Target, an Hpt domain-containing protein from Hoeflea: MASYTPNASASQELPQAALDRIAELRRLFIERSDANLLQIRKLLELREVSGGSREKDGELIKLAHSLAGASALFGFPAQGEAAFNAETLLRSPGYSEAEFARVFRDLIGRLSALN

Starting binder, a 126-residue nanobody: QVQLQESGGGLVQAGGSLRLSCAASERTFKNYAVGWFRQGPGKEREFAAAILSSDDSTYYADSVKGRFTISRDNDKNTVYLQMNSLKPDDTAVYYCAAVEPTSLGGFLFLNREPYWGQGTQVTVSS

The site is largely helical. One target helix presents Leu38, Arg41, Lys42, Leu44, Glu45, Leu46, Glu48, Val49 and Ser50, and another adds Ala101, Arg105 and Ile108. The nanobody approaches mainly with CDR2 and CDR3. Numbering is sequential along each chain rather than by an antibody scheme. All structures and binding outcomes here are predictions, unsupported by measured affinities. Each mutant carries replacements in the binder and is compared with the reference, the best design up to that point.

Mutant 1, Ser54 to Thr with Leu104 to Arg, is expected to be a stronger binder. In CDR2, Ser54 only grazes target Lys42 and Glu45, whereas Thr54 hydrogen-bonds to Glu45, perhaps because its branched side chain steadies the hydroxyl. In CDR3, Leu104 brushes target Arg41 and Arg104 has no lasting partner. The new bond is a plausible cause, although the replacements are not tested separately. Both enter the reference.

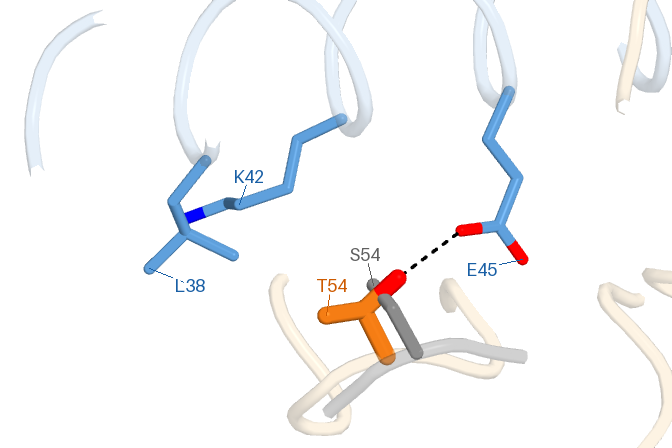
Ser54 to Thr near target Leu38, Lys42 and Glu45, with the old side chain gray, the new one orange and target residues blue. In every panel, a dashed line is a polar contact in that particular model; the text goes by what most predictions agree on, which may be fewer bonds.

Mutant 2 combines Asp55 to Tyr with Leu108 to Val and is expected to be a weaker binder. It cannot be placed reliably on the target. Asp55 in CDR2 forms a salt bridge with target Lys42, which uncharged tyrosine cannot reproduce. Leu108 in CDR3 has no persistent contact to lose, so the missing charge is the likelier explanation.

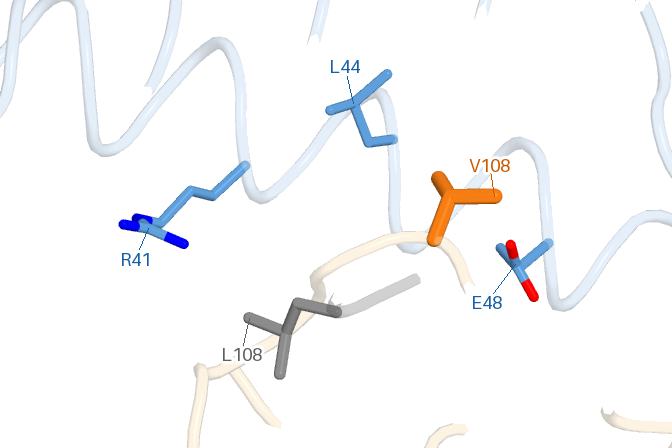
Leu108 to Val, overlaid on the reference pose, near target Arg41, Leu44 and Glu48.

With Thr54 to Tyr and Arg112 to Asp, mutant 3 is expected to bind more weakly. Its position on the target is uncertain. In the reference, Thr54 hydrogen-bonds to target Glu45, and Arg112 in CDR3 forms a salt bridge with target Glu48. Tyrosine puts its hydroxyl much farther from the backbone, and aspartate would repel Glu48, so either could be responsible.

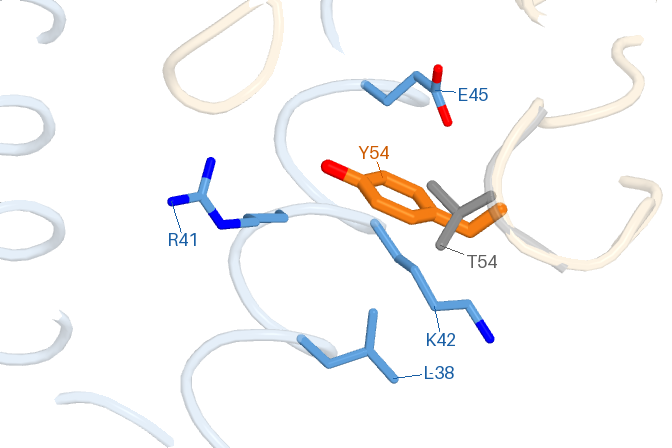
Thr54 to Tyr near target Leu38, Arg41, Lys42 and Glu45.

Mutant 4 carries Asp55 to Glu and Asn111 to Gly, and is expected to be a stronger binder. Glu55 keeps the salt bridge and packing with target Lys42, and its extra length may ease that pairing. Binder Ser57 now also rests against Lys42, while framework Phe47 leaves target Ser50. Neither residue at CDR3 position 111 holds a contact, so glycine may act through loop flexibility, if at all. This mutant becomes the reference.

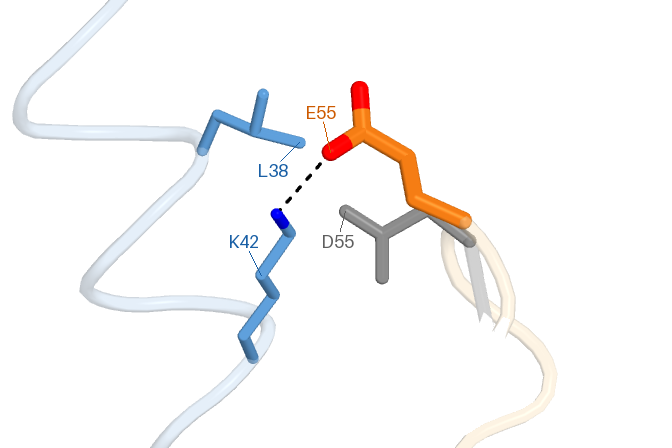
Asp55 to Glu near target Leu38 and Lys42.

Mutant 5, Ser103 to Leu with Leu108 to Val, is expected to bind about as well as the reference. In CDR3, Leu103 just reaches target Arg41, which serine does not, and position 108 trades a glancing contact with target Glu48 for one with Arg105. Binder Pro101 meets target Glu45 and binder Thr102 hydrogen-bonds to Glu48, without evident net benefit. The reference is retained.

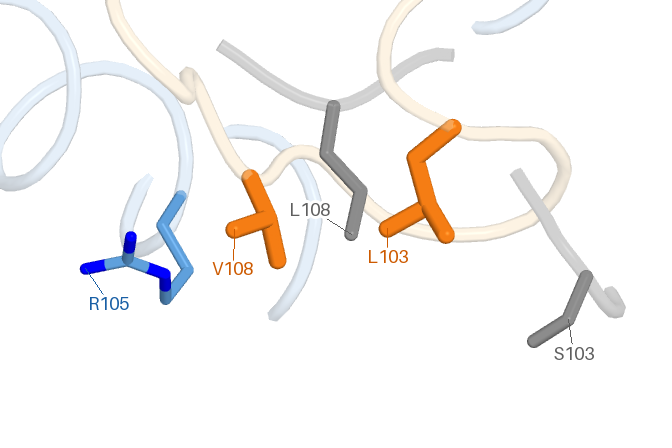
Leu108 to Val and Ser103 to Leu, with target Arg105.

Pro101 to Val and Ser103 to Leu, in mutant 6, leave expected binding essentially unchanged. These CDR3 positions, previously without stable partners, now lie against target Glu45 and Arg41 respectively, and other loop residues add packing. However, binder Ala33 loses contact with Glu45, and binder Ser53 loses its side-chain hydrogen bond to it. Gains and losses may cancel, and neither replacement is kept.

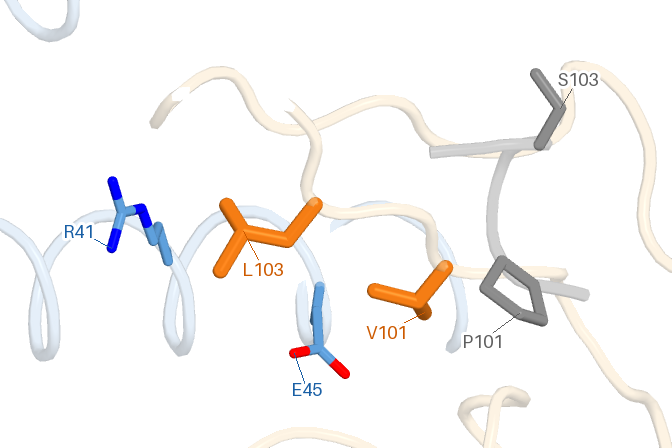
Pro101 to Val and Ser103 to Leu near target Arg41 and Glu45.

Mutant 7 pairs Ser53 to Ala with Tyr59 to Pro and is expected to be a much weaker binder. No dependable binding mode emerges. In CDR2, Ser53 holds target Glu45 through both backbone and side chain, and Tyr59 covers target Leu46. Alanine lacks the hydroxyl, while proline removes the aromatic ring and may distort the strand.

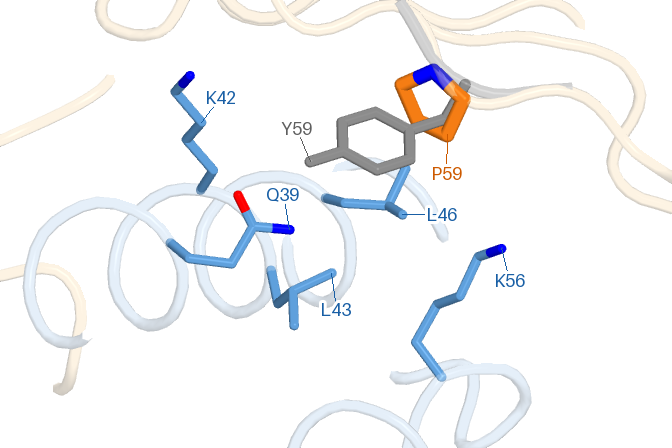
Tyr59 to Pro, overlaid on the reference pose, near target Gln39, Lys42, Leu43, Leu46 and Lys56.

For mutant 8, Ala33 to Asn with Thr54 to Met, much weaker binding is expected. The complex is poorly defined. Ala33 in CDR1 sits against target Glu45 and Val49, where a larger, polar residue may not fit. Thr54 touches target Lys42 and donates a hydrogen bond to Glu45, which a methionine side chain cannot do.

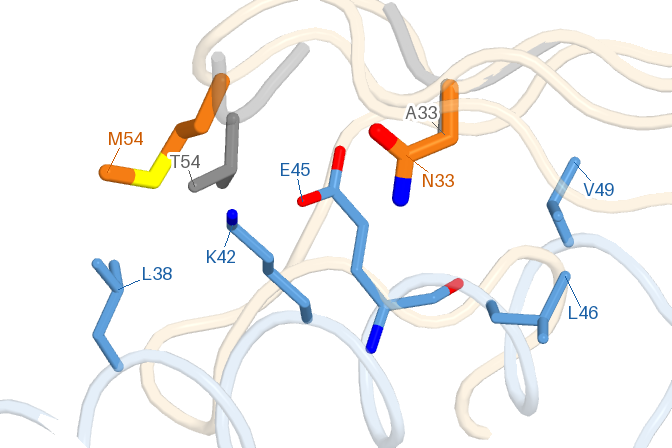
Thr54 to Met and Ala33 to Asn, overlaid on the reference pose, near target Leu38, Lys42, Glu45, Leu46 and Val49.

Mutant 9 introduces Gly35 to Leu and Glu55 to Arg, and is expected to be a far weaker binder. Its placement is unresolved. Arginine substitutes a like charge for the salt-bridge partner of target Lys42. Gly35, at the end of CDR1, lies just within reach of target Val49, so leucine could also crowd the interface.

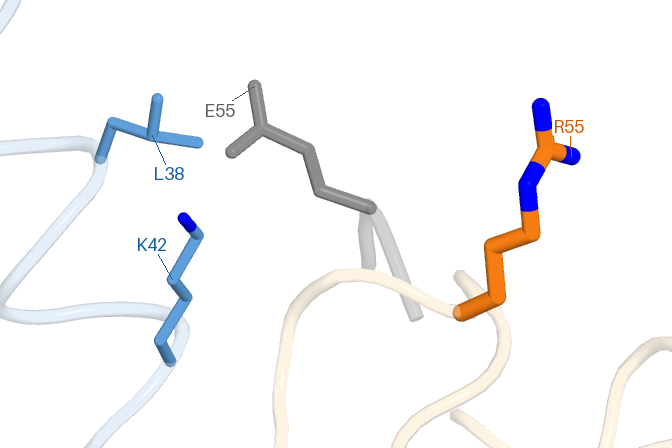
Glu55 to Arg, overlaid on the reference pose, near target Leu38 and Lys42.

Mutant 10, Tyr59 to Ser with Phe109 to Tyr, is expected to be a comparable binder. The nanobody shifts on the target. Phe109 in CDR3 lies against target Ala101 and Arg105, whereas Tyr109 hydrogen-bonds to target Arg47 and contacts Glu48, Glu97 and Phe100. Ser59 still touches target Leu46 and bonds to the target's Glu55, but binder Ser53 releases target Glu45. One set of contacts appears to substitute for another, and the reference stands.

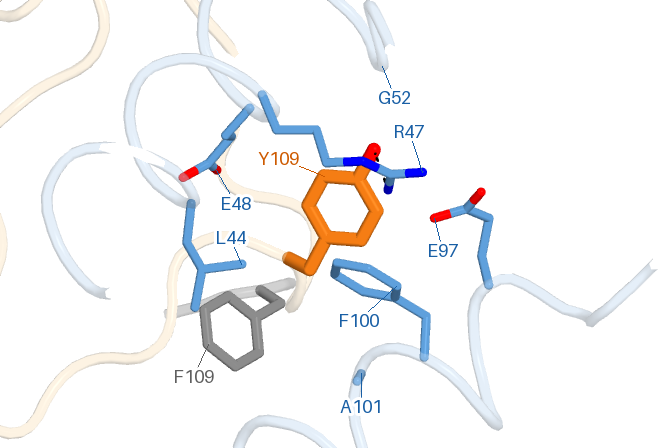
Phe109 to Tyr near target Leu44, Arg47, Glu48, Gly52, Glu97, Phe100 and Ala101.

With Leu52 to Ser, Phe109 to Asn and Gly111 to His, mutant 11 is expected to bind far more weakly. No convincing arrangement with the target is found. Leu52 in CDR2 spans target Lys42, Glu45 and Leu46, and Phe109 covers target Ala101 and Arg105. Small polar residues probably cannot replace this hydrophobic packing. Gly111 has no regular partner.

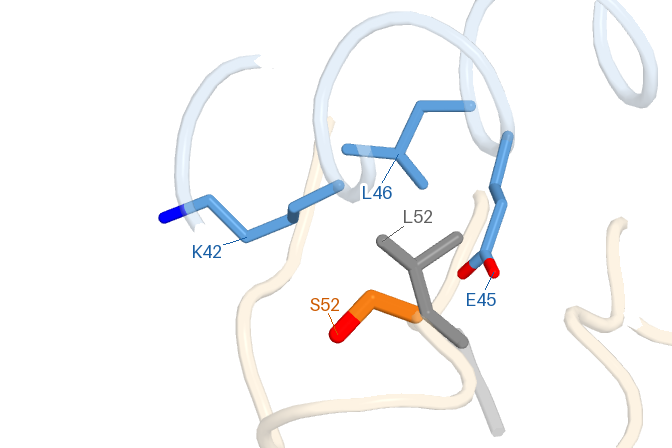
Leu52 to Ser near target Lys42, Glu45 and Leu46.

Mutant 12 combines Ala33 to Tyr, Glu55 to Leu and Arg112 to Asn, and is expected to be a much weaker binder. Its orientation is again uncertain. The replacements remove the charges paired with target Lys42 and Glu48, and put a large ring where alanine fits against target Glu45 and Val49. Their individual effects cannot be separated.

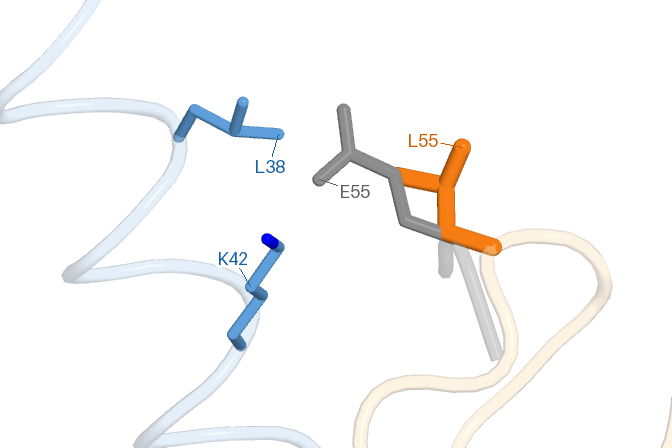
Glu55 to Leu, overlaid on the reference pose, near target Leu38 and Lys42.

Mutant 13, Leu52 to Ser with Phe109 to Asn, is expected to be a far weaker binder. Like mutant 11 it has no well-defined placement, so His111 is not needed for that loss. Removing the two hydrophobic side chains, one from each target helix, appears sufficient, although which matters more is unknown.

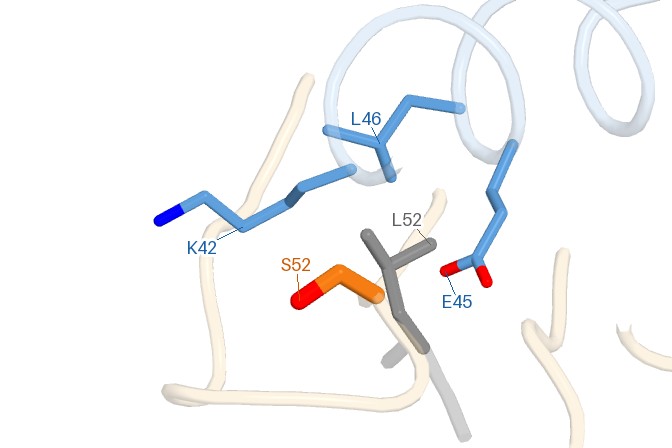
Leu52 to Ser with target Lys42, Glu45 and Leu46.

Mutant 14 carries Asn31 to Asp, Ser103 to Leu and Leu108 to Val, and is expected to be a stronger binder. Leu103 now rests against target Arg41, and Val108 against target Arg105 and Ile108. Binder Glu55 and Leu110 reach target Leu38 and Leu44 respectively, and the Gly111 backbone bonds to target Glu48. Only Asp31 distinguishes this design from mutant 5, yet neither residue at this CDR1 position holds a contact, so the contacts do not explain its effect. All three replacements enter the reference.

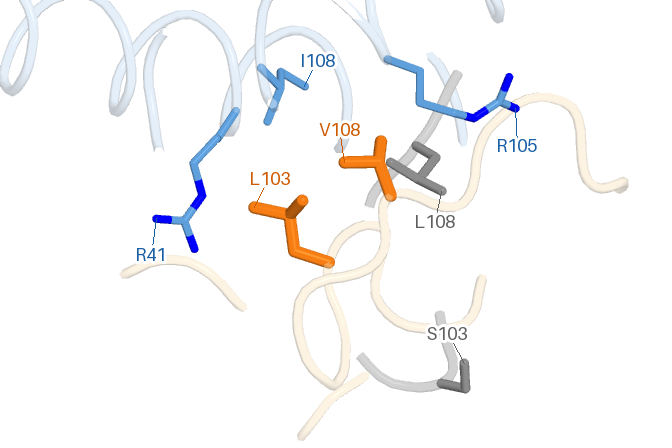
Leu108 to Val and Ser103 to Leu near target Arg41, Arg105 and Ile108, with the previous binder overlaid on the new pose.

For mutant 15, with Ser53 to Thr, Thr54 to Tyr and Thr102 to Ser, much weaker binding is expected. Thr53 preserves the hydrogen bonds to target Glu45, and Ser102 forms bonds to target Glu48, which Thr102 only leans on. Tyr54, however, lies along target Leu38 and Lys42 and gives up the backbone and side-chain bonds to Glu45, while binder Glu55 loses its packing on those residues. Tyr54, also present in mutant 3, is the likeliest cause.

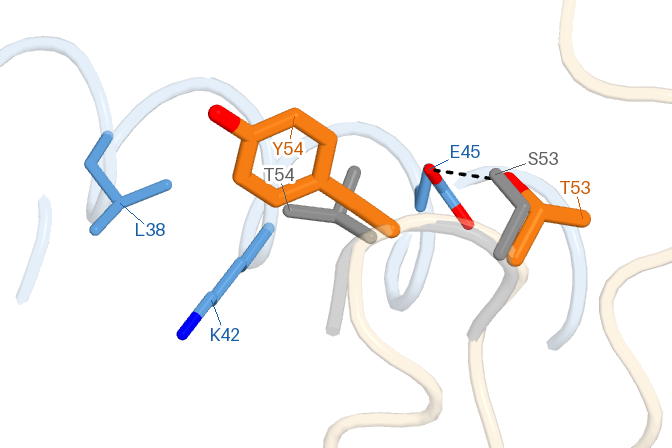
Thr54 to Tyr and Ser53 to Thr near target Leu38, Lys42 and Glu45.

Mutant 16, Ala33 to Ser with Pro101 to Val, is expected to be a weaker binder. Ala33 touches target Val49, whereas Ser33 hydrogen-bonds to target Glu45, which Val101 also contacts. As in mutant 6, binder Ser53 loses its side-chain bond to Glu45, suggesting crowding by Val101. Binder Leu103 and Val108 leave target Arg41 and Arg105, and new packing by binder Phe107 and Phe109 apparently does not compensate.

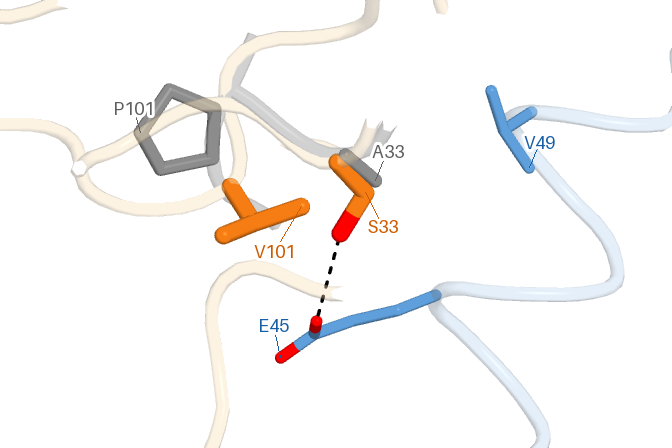
Ala33 to Ser and Pro101 to Val near target Glu45 and Val49.

The best design overall is mutant 14: QVQLQESGGGLVQAGGSLRLSCAASERTFKDYAVGWFRQGPGKEREFAAAILSTEDSTYYADSVKGRFTISRDNDKNTVYLQMNSLKPDDTAVYYCAAVEPTLRGGFVFLGREPYWGQGTQVTVSS

It differs from the start by Asp31, Thr54, Glu55, Leu103, Arg104, Val108 and Gly111. It is expected to be a much stronger binder than the starting nanobody, although its modelled interface is only moderately certain.

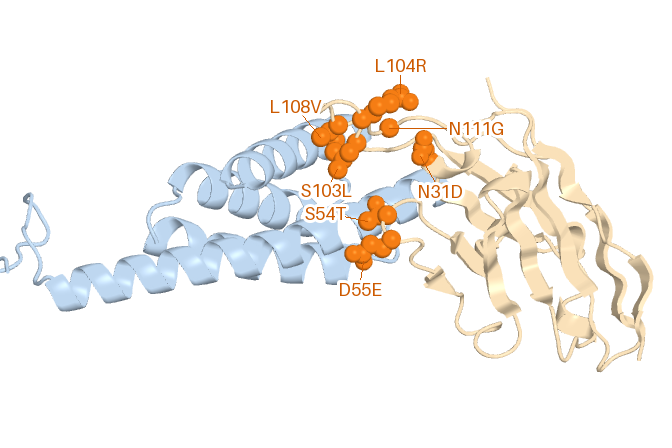
The final complex, with the target pale blue, the binder pale orange and side chains that differ from the start as orange spheres.

For this target, the predictions favor a CDR2 matched to the Lys42 and Glu45 face: hydrophobic Leu52, small hydroxyl residues at 53 and 54 to bond with target Glu45, and an acid at 55 to pair with target Lys42. In the binder's CDR3, they favor Leu103, Val108 and Leu110 against the nonpolar parts of target Arg41, Arg105, Ile108 and Leu44, in a design that also carries Asp31. They also favor an aromatic residue at 109, and Gly111 and Arg112 facing target Glu48. Binder Ala33 and Gly35, near target Val49, are best kept small.

Although these replacements are only examined in combination, the predictions argue against bulk at binder position 54, loss of the negative charge at 55 or the positive charge at 112, proline at 59, and small polar residues at both 52 and 109. Added contacts bring no predicted gain where they come at the cost of the CDR2 hydrogen bonds to target Glu45.